Engineer: What are we starting from?

Analyst: The target is a Mutator family transposase from Mycobacteriaceae, possibly just one domain of it, and the binder is a 79-residue minibinder. Every structure and binding outcome here is computed rather than measured.

Engineer: The target sequence is: MIELSEQTIIDQLVLRLMGRYPTISESTVSSVVRDVHSRYDGRPLRDFVPLFVERHAKSELEKLTATTV

The starting binder is: SLLEKEIKSDKLYLEDLQAAAKSSKKEIKKLEKKVKAGKASDYEKDLLKEYKRLYKKAKKIIKVYKKRIKAGEKKLAAQ

This is the structural model for those sequences.
Amino acid sequence: MIELSEQTIIDQLVLRLMGRYPTISESTVSSVVRDVHSRYDGRPLRDFVPLFVERHAKSELEKLTATTV
Amino acid sequence: SLLEKEIKSDKLYLEDLQAAAKSSKKEIKKLEKKVKAGKASDYEKDLLKEYKRLYKKAKKIIKVYKKRIKAGEKKLAAQ
């Protein structure tokens, strides 16, 4: 039950980040978010997981936009 | 090694927890000021209660992970 709610929040995060980084493909945004989210498999205190995922995914996506020359 | 990877992963999670605890404490202070001033909605009062609950849980889990990392490092040194 909680995992379904957590996954919905993560799916919505992907959509928000796609809008924020329009030069980055959906598949790349989704892959970055999924990889970051997997770091928390089996970790307690699930309430913070979406926050952690958003912070780290933004950091990774910013790096991708910053390397465009 | 697998043990080294587990310790590294635990340390990264500990960093996240410590940041969340610090952020939660900051939000608690903000909300407590609003409640004291009589400016907090019922939603904001509930949010304060939830942040306090999460802060206490984060602090407890931080202690667990500090001990877990210490035990893992001792185990690695014994190999």

How does it sit?

Analyst: On the binder's first helix, Ser9 and Asp10 engage target Arg43, Tyr13 lies against target Tyr40, Arg43 and Pro44, and Asp16 hydrogen-bonds to target Tyr40 and His56. Binder Ala20 meets target Phe48 and Phe52. On the second helix, Leu54, Lys57, Ile61 and Tyr65 line the target's Arg43 to Phe48 stretch, and Arg53 pairs with target Asp47. Each variant makes swaps in the template, the best binder so far.

Engineer: Is predicted binding impaired by p.Ser9Val, p.Ala20Pro, p.Ser23Asp and p.Arg53Met?

Analyst: Yes, severely, and no reliable pose emerges. Proline probably distorts the helix facing target Phe48 and Phe52, while methionine cannot keep the salt bridge to target Asp47.

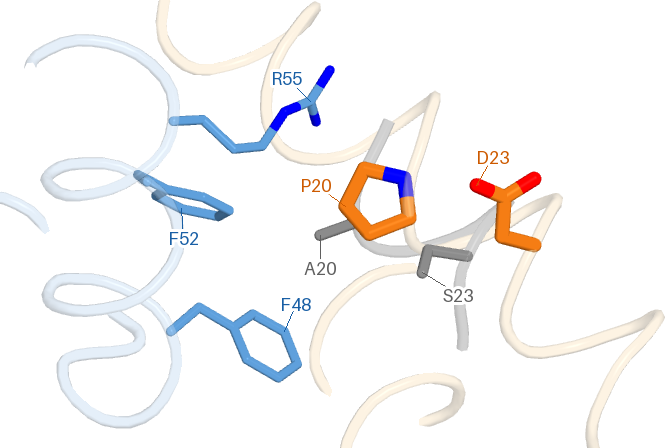
Swaps p.Ala20Pro and p.Ser23Asp with target Phe48, Phe52 and Arg55, old side chains in gray, new ones in orange and target residues in blue. Throughout, dashed lines are the polar contacts of just the one model drawn; some don't hold up in repeat predictions, and the text doesn't count them.

Engineer: What's the likely effect of p.Ser9Leu, p.Ala20Val, p.Lys57Tyr and p.Ala58Asp?

Analyst: Likely a large loss in binding, with the placement uncertain. Valine may crowd the target's phenylalanines, and Asp58 would put a charge beside nonpolar target Leu45 and Phe48.

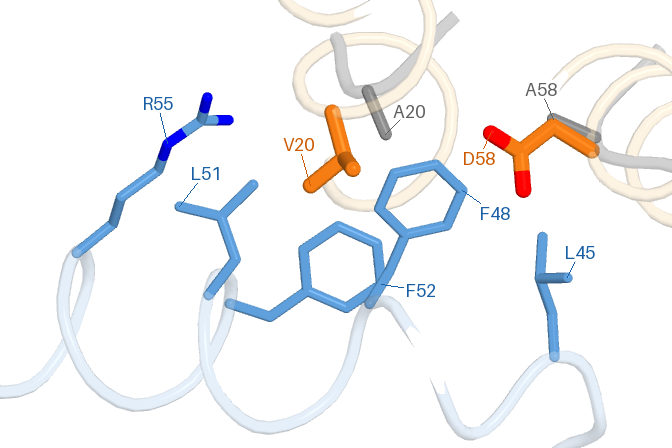
Swaps p.Ala20Val and p.Ala58Asp overlaid on the template pose, with target Leu45, Phe48 and Phe52.

Engineer: Is the variant with p.Tyr13Asn, p.Leu54Pro and p.Lys57Gly predicted to bind more tightly than the template?

Analyst: No, far more weakly, without a dependable pose. The swaps remove side chains that cover target Pro44, Phe48 and Leu45 respectively, and proline and glycine both tend to destabilize helices.

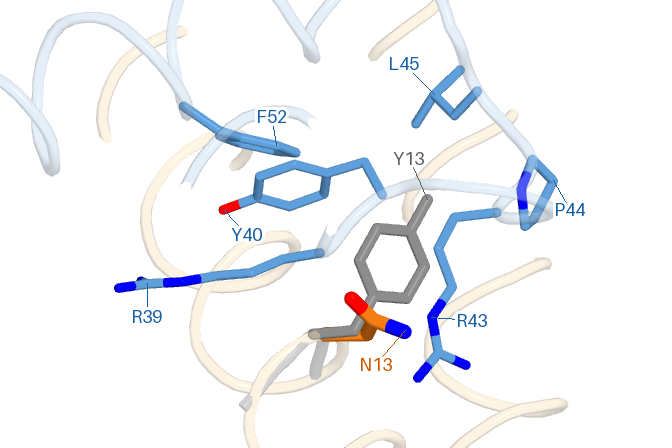
Swap p.Tyr13Asn overlaid on the template pose, with target Tyr40, Arg43 and Pro44.

Engineer: Where does a variant with p.Ser9Ala, p.Ala19Met, p.Ala20Gly and p.Lys63Ala land relative to the template?

Analyst: Above it in predicted binding, so it becomes the template. Binder Ala19 only grazed target Arg55, whereas the long, flexible Met19 settles against target Leu51, Phe52 and Arg55. Gly20 makes lighter contact than alanine did, and binder Ala58 now rests on target Phe48. Ala9 loses serine's side-chain hydrogen bond to target Arg43 but keeps the backbone one, and position 63 stays off the interface. The added nonpolar contact plausibly helps, though no swap is isolated.

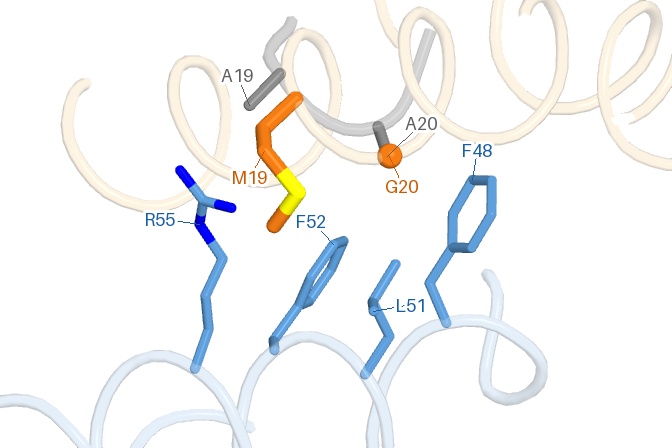
Swaps p.Ala20Gly and p.Ala19Met with target Phe48, Leu51, Phe52 and Arg55.

Engineer: After p.Leu17Phe, p.Gly20Pro and p.Tyr65Leu, does predicted binding go down?

Analyst: Yes, steeply, and the pose is unresolved. Proline again interrupts the first helix, and leucine lacks the hydroxyl that lets binder Tyr65 hydrogen-bond to target Arg43. Either could contribute, as could extra bulk near target Leu45 and Phe52.

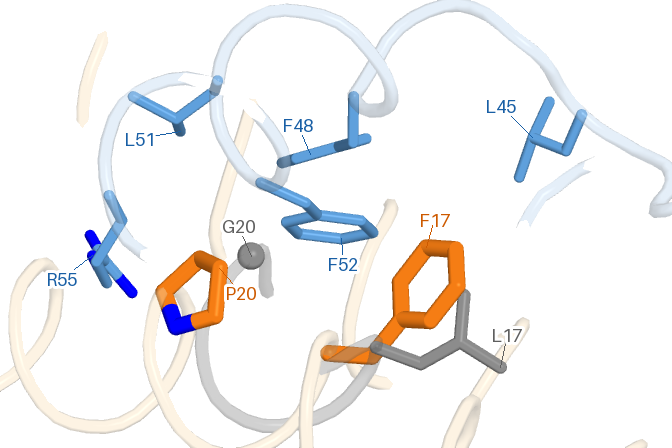
Swaps p.Gly20Pro and p.Leu17Phe with target Leu45, Phe48 and Phe52.

Engineer: Give a verdict on p.Tyr13Glu, p.Asp16Asn, p.Leu17Arg and p.Arg68Phe: tighter, looser or the same?

Analyst: Much looser in the prediction, with no trustworthy arrangement. The binder loses its ring against target Tyr40 and Pro44 and its carboxylate beside target His56. Arg17 also brings charge toward a greasy patch, which is probably costly.

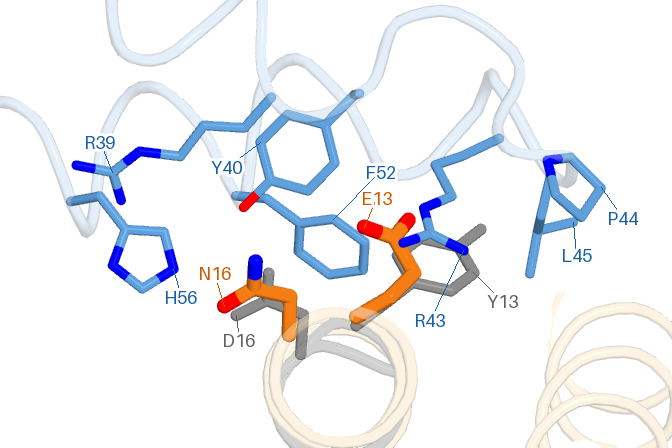
Swaps p.Tyr13Glu and p.Asp16Asn overlaid on the template pose, with target Tyr40, Arg43, Pro44 and His56.

Engineer: Do p.Leu17Met, p.Lys57Leu and p.Ala58Glu impair predicted binding?

Analyst: Yes, heavily, and the binder finds no settled position. Binder Ala58 sits against target Phe48, so a larger, charged glutamate seems a poor fit, as aspartate did. The other swaps, both near target Leu45, may share the blame.

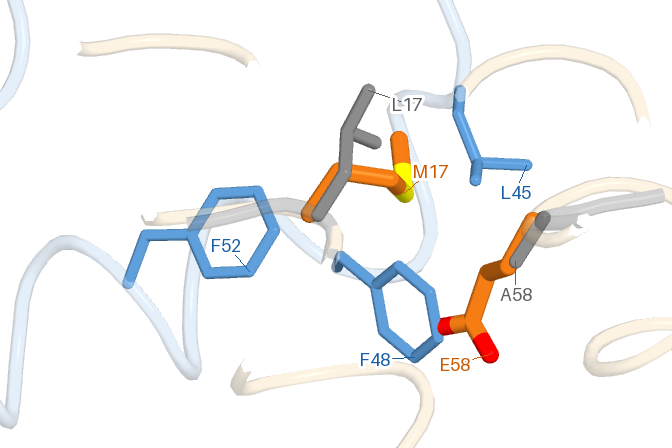
Swaps p.Ala58Glu and p.Leu17Met overlaid on the template pose, with target Leu45, Phe48 and Phe52.

Engineer: What should we expect from p.Asp16Glu, p.Glu50Asp, p.Arg53His and p.Ala58Val?

Analyst: Likely a large loss in binding, with no clear pose. Glutamate keeps Asp16's charge but may overshoot target Tyr40 and His56. Histidine is a poor substitute in the salt bridge to target Asp47, and valine may crowd target Phe48.

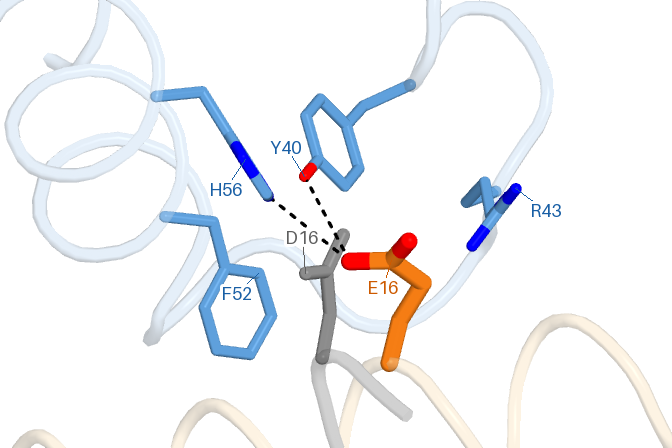
Swap p.Asp16Glu with target Tyr40, Phe52 and His56.

Engineer: With p.Glu50Tyr, p.Arg68Lys and p.Ala78Asn, is binding predicted to be tighter than the template's?

Analyst: Yes, tighter, and this becomes the template. Binder Glu50 had no lasting contact, but Tyr50 lies against target Asp47 and hydrogen-bonds to it, while binder Arg53 loses its salt bridge there. Lys68 avoids the close approach of like charges that Arg68 made with target Arg43. Position 78 stays off the target. The new hydrogen bond and the reduced repulsion could both help.

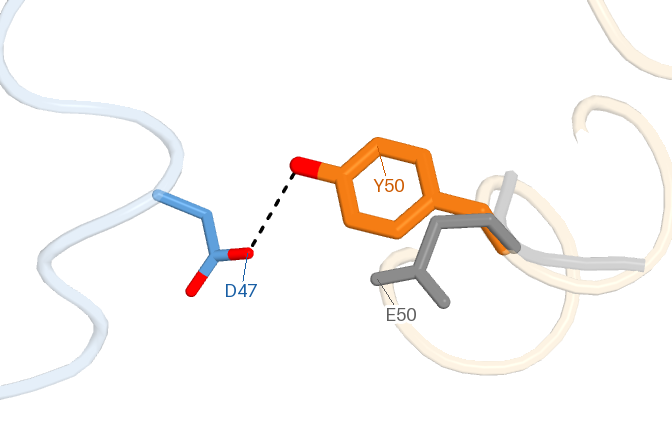
Swap p.Glu50Tyr with target Asp47.

Engineer: Where does a variant with p.Ala9Gly, p.Tyr13Ala, p.Asp16Glu and p.Ser23Pro fall?

Analyst: Far below the template in predicted binding, its pose uncertain. Alanine cannot fill Tyr13's place against target Tyr40, Arg43 and Pro44, and glycine and proline may loosen the helix that presents these contacts.

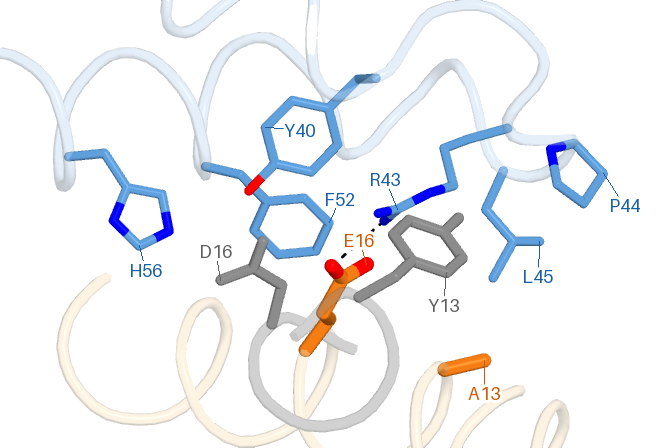
Swaps p.Asp16Glu and p.Tyr13Ala with target Tyr40, Arg43, Pro44 and His56.

Engineer: Does predicted binding drop after p.Asp46Glu, p.Lys56Pro and p.Val64Met?

Analyst: Yes, sharply. None of these binder positions holds a steady target contact before or after, so contacts don't explain it. Pro56 may disturb the second helix, which carries the neighbouring Leu54 and Lys57.

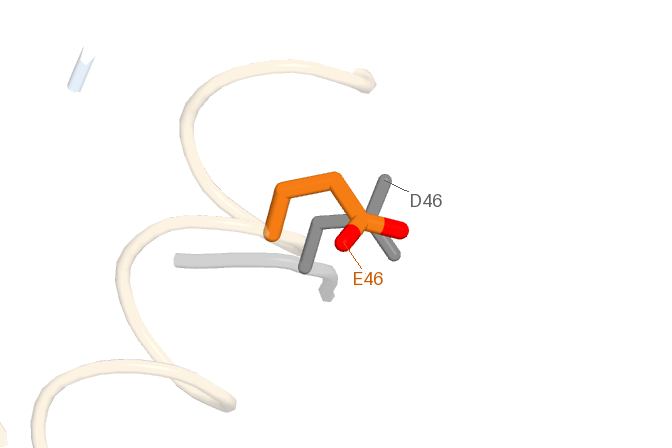
Swap p.Asp46Glu, with no target residue near enough to draw.

Engineer: Tighter, looser or the same with p.Asp10Val, p.Asp16Pro, p.Tyr50Gln and p.Ala58Asn?

Analyst: Much looser, as modelled, with no credible docking. Valine cannot form a salt bridge with target Arg43, and proline cannot supply Asp16's hydrogen bonds. The ring against target Asp47 goes too, and a polar group faces target Phe48.

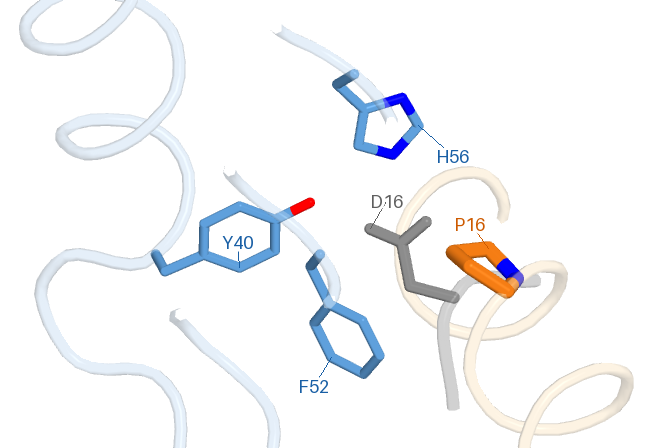
Swap p.Asp16Pro overlaid on the template pose, with target Tyr40, Phe52 and His56.

Engineer: Is predicted binding hurt by p.Ala9Leu, p.Ala21Ile and p.Leu54Lys?

Analyst: Yes, though less drastically. Leu9 keeps the backbone hydrogen bond to target Arg43, and Ile21 only brushes target Phe48, as alanine did. Lys54 still meets target Asp47 and Phe48 but loses Leu45. Binder Tyr13 and Leu17 gain contact with target Phe52, apparently without compensating. My inference is that position 54 prefers leucine's nonpolar shape, even with an acid nearby.

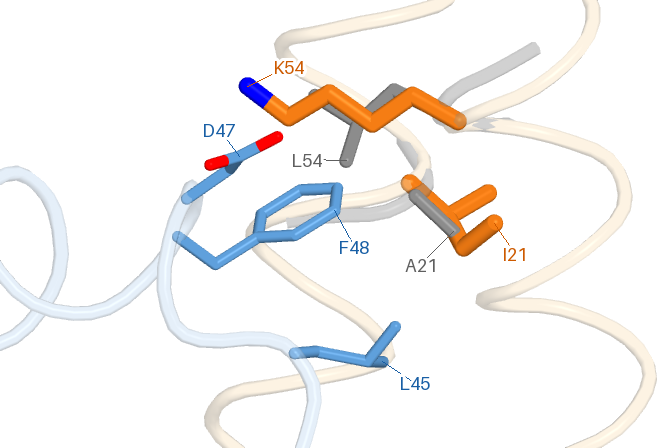
Swaps p.Leu54Lys and p.Ala21Ile with target Leu45, Asp47 and Phe48.

Engineer: What's the likely result of p.Asp10Leu, p.Tyr13Asp and p.Asp46Glu?

Analyst: Likely a large loss in binding, and the pose moves. Asp13 takes over the salt bridge to target Arg43 that Leu10 cannot make. Binder Glu46 reaches target Ile2 and Leu4, and binder Leu17 presses on target Leu45, Phe48 and Phe52. But tyrosine's contacts vanish, Ala9 loses its hydrogen bond, and Asp16 no longer nestles against target Tyr40 and His56. A relocated charge pair seems unable to replace all that.

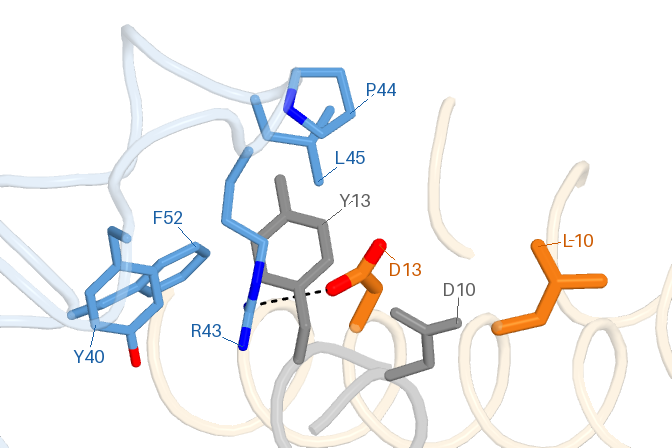
Swaps p.Tyr13Asp and p.Asp10Leu with target Tyr40, Arg43 and Pro44.

Engineer: Would p.Ala9Asp, p.Tyr13Phe, p.Met19Ala and p.Gly20Val give tighter predicted binding?

Analyst: No, far weaker, with the placement in doubt. Phenylalanine keeps the ring but lacks the hydroxyl for hydrogen bonding to target Pro44's backbone. Met19's reach to target Leu51 and Phe52 also goes, and Val20 may crowd that patch, so the hydroxyl's own importance stays uncertain.

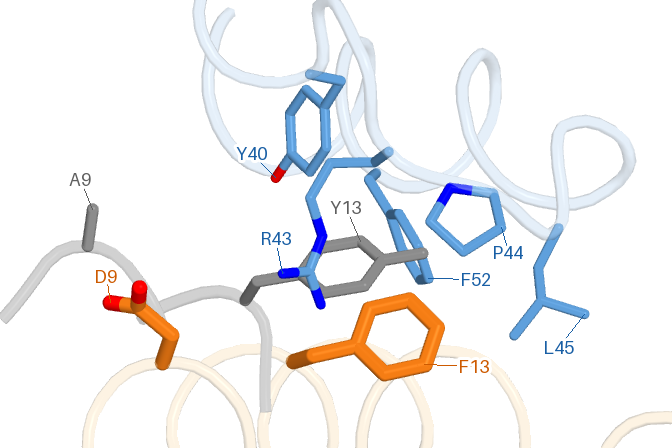
Swaps p.Tyr13Phe and p.Ala9Asp overlaid with target Tyr40, Arg43 and Pro44.

Engineer: How does a variant with p.Tyr13Gln, p.Met19Glu, p.Lys57Met and p.Tyr65Gln compare?

Analyst: Far below the template in predicted binding, in a shifted pose. Gln13 only skims target Leu45, Gln65 loses contact, Glu19 retains just target Arg55, and Met57 leaves target Leu45 to graze Asp47. Binder Ala9 and Asp10 release target Arg43, and Asp16 loses its hydrogen bond to target Tyr40. Binder Tyr43 finds target Leu4 and Gln12, but binder Glu27 nears the like-charged target Glu54. Losing both rings around target Pro44 may let the binder slide.

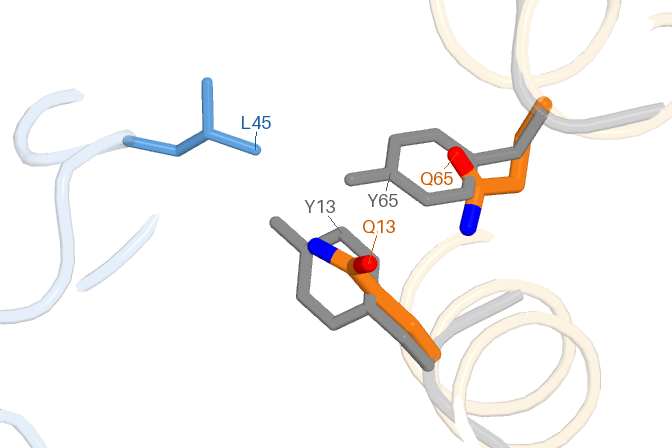
Swaps p.Tyr13Gln and p.Tyr65Gln with target Leu45, the template overlaid on the variant's pose.

Engineer: After p.Asp10Glu, p.Tyr13His and p.Leu54Phe, does predicted binding fall?

Analyst: Yes, a long way, and no pose is convincing. The swaps broadly preserve chemistry but change shape: a longer acid at target Arg43, a shorter ring at target Pro44 and more bulk at target Phe48. That suggests fit matters as well as residue class.

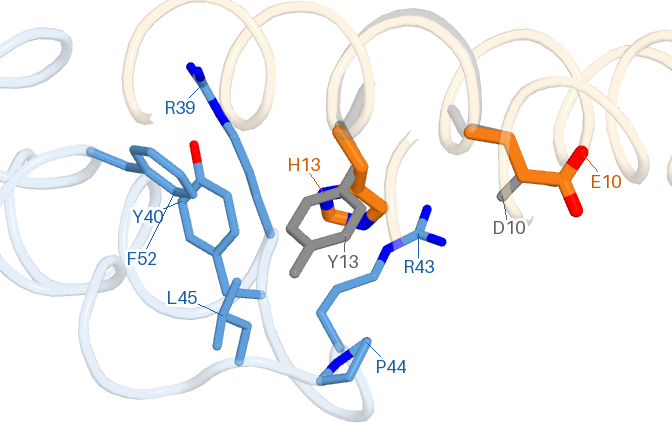
Swaps p.Tyr13His and p.Asp10Glu overlaid on the template pose, with target Tyr40, Arg43 and Pro44.

Engineer: Which design comes out best?

Analyst: The one carrying p.Ser9Ala, p.Ala19Met, p.Ala20Gly, p.Glu50Tyr, p.Lys63Ala, p.Arg68Lys and p.Ala78Asn. It is predicted to bind far better than the start, with a confidently modelled interface.

Its sequence is: SLLEKEIKADKLYLEDLQMGAKSSKKEIKKLEKKVKAGKASDYEKDLLKYYKRLYKKAKKIIAVYKKKIKAGEKKLANQ

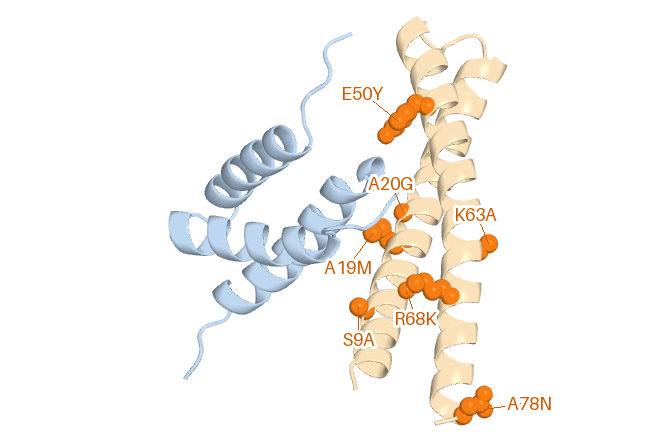
The final complex, target in pale blue and binder in pale orange, with side chains that differ from the start as orange spheres.

Engineer: What does this target want from a binder?

Analyst: Around target Arg43 and Pro44, the predictions favor a backbone hydrogen bond from binder position 9, aspartate at 10 and tyrosines at 13 and 65. They favor the short Asp16 for target Tyr40 and His56, and Tyr50 for target Asp47. The target's nonpolar face, Leu45, Phe48, Leu51 and Phe52, suits binder Met19, Leu54, Ile61 and Lys57's long chain, with small residues at 20 and 58.

They disfavor proline within either helix, bulk or charge at 58, and replacing Tyr13 or Asp16, even with close relatives. Since the swaps always come in groups, each single-position preference remains an inference.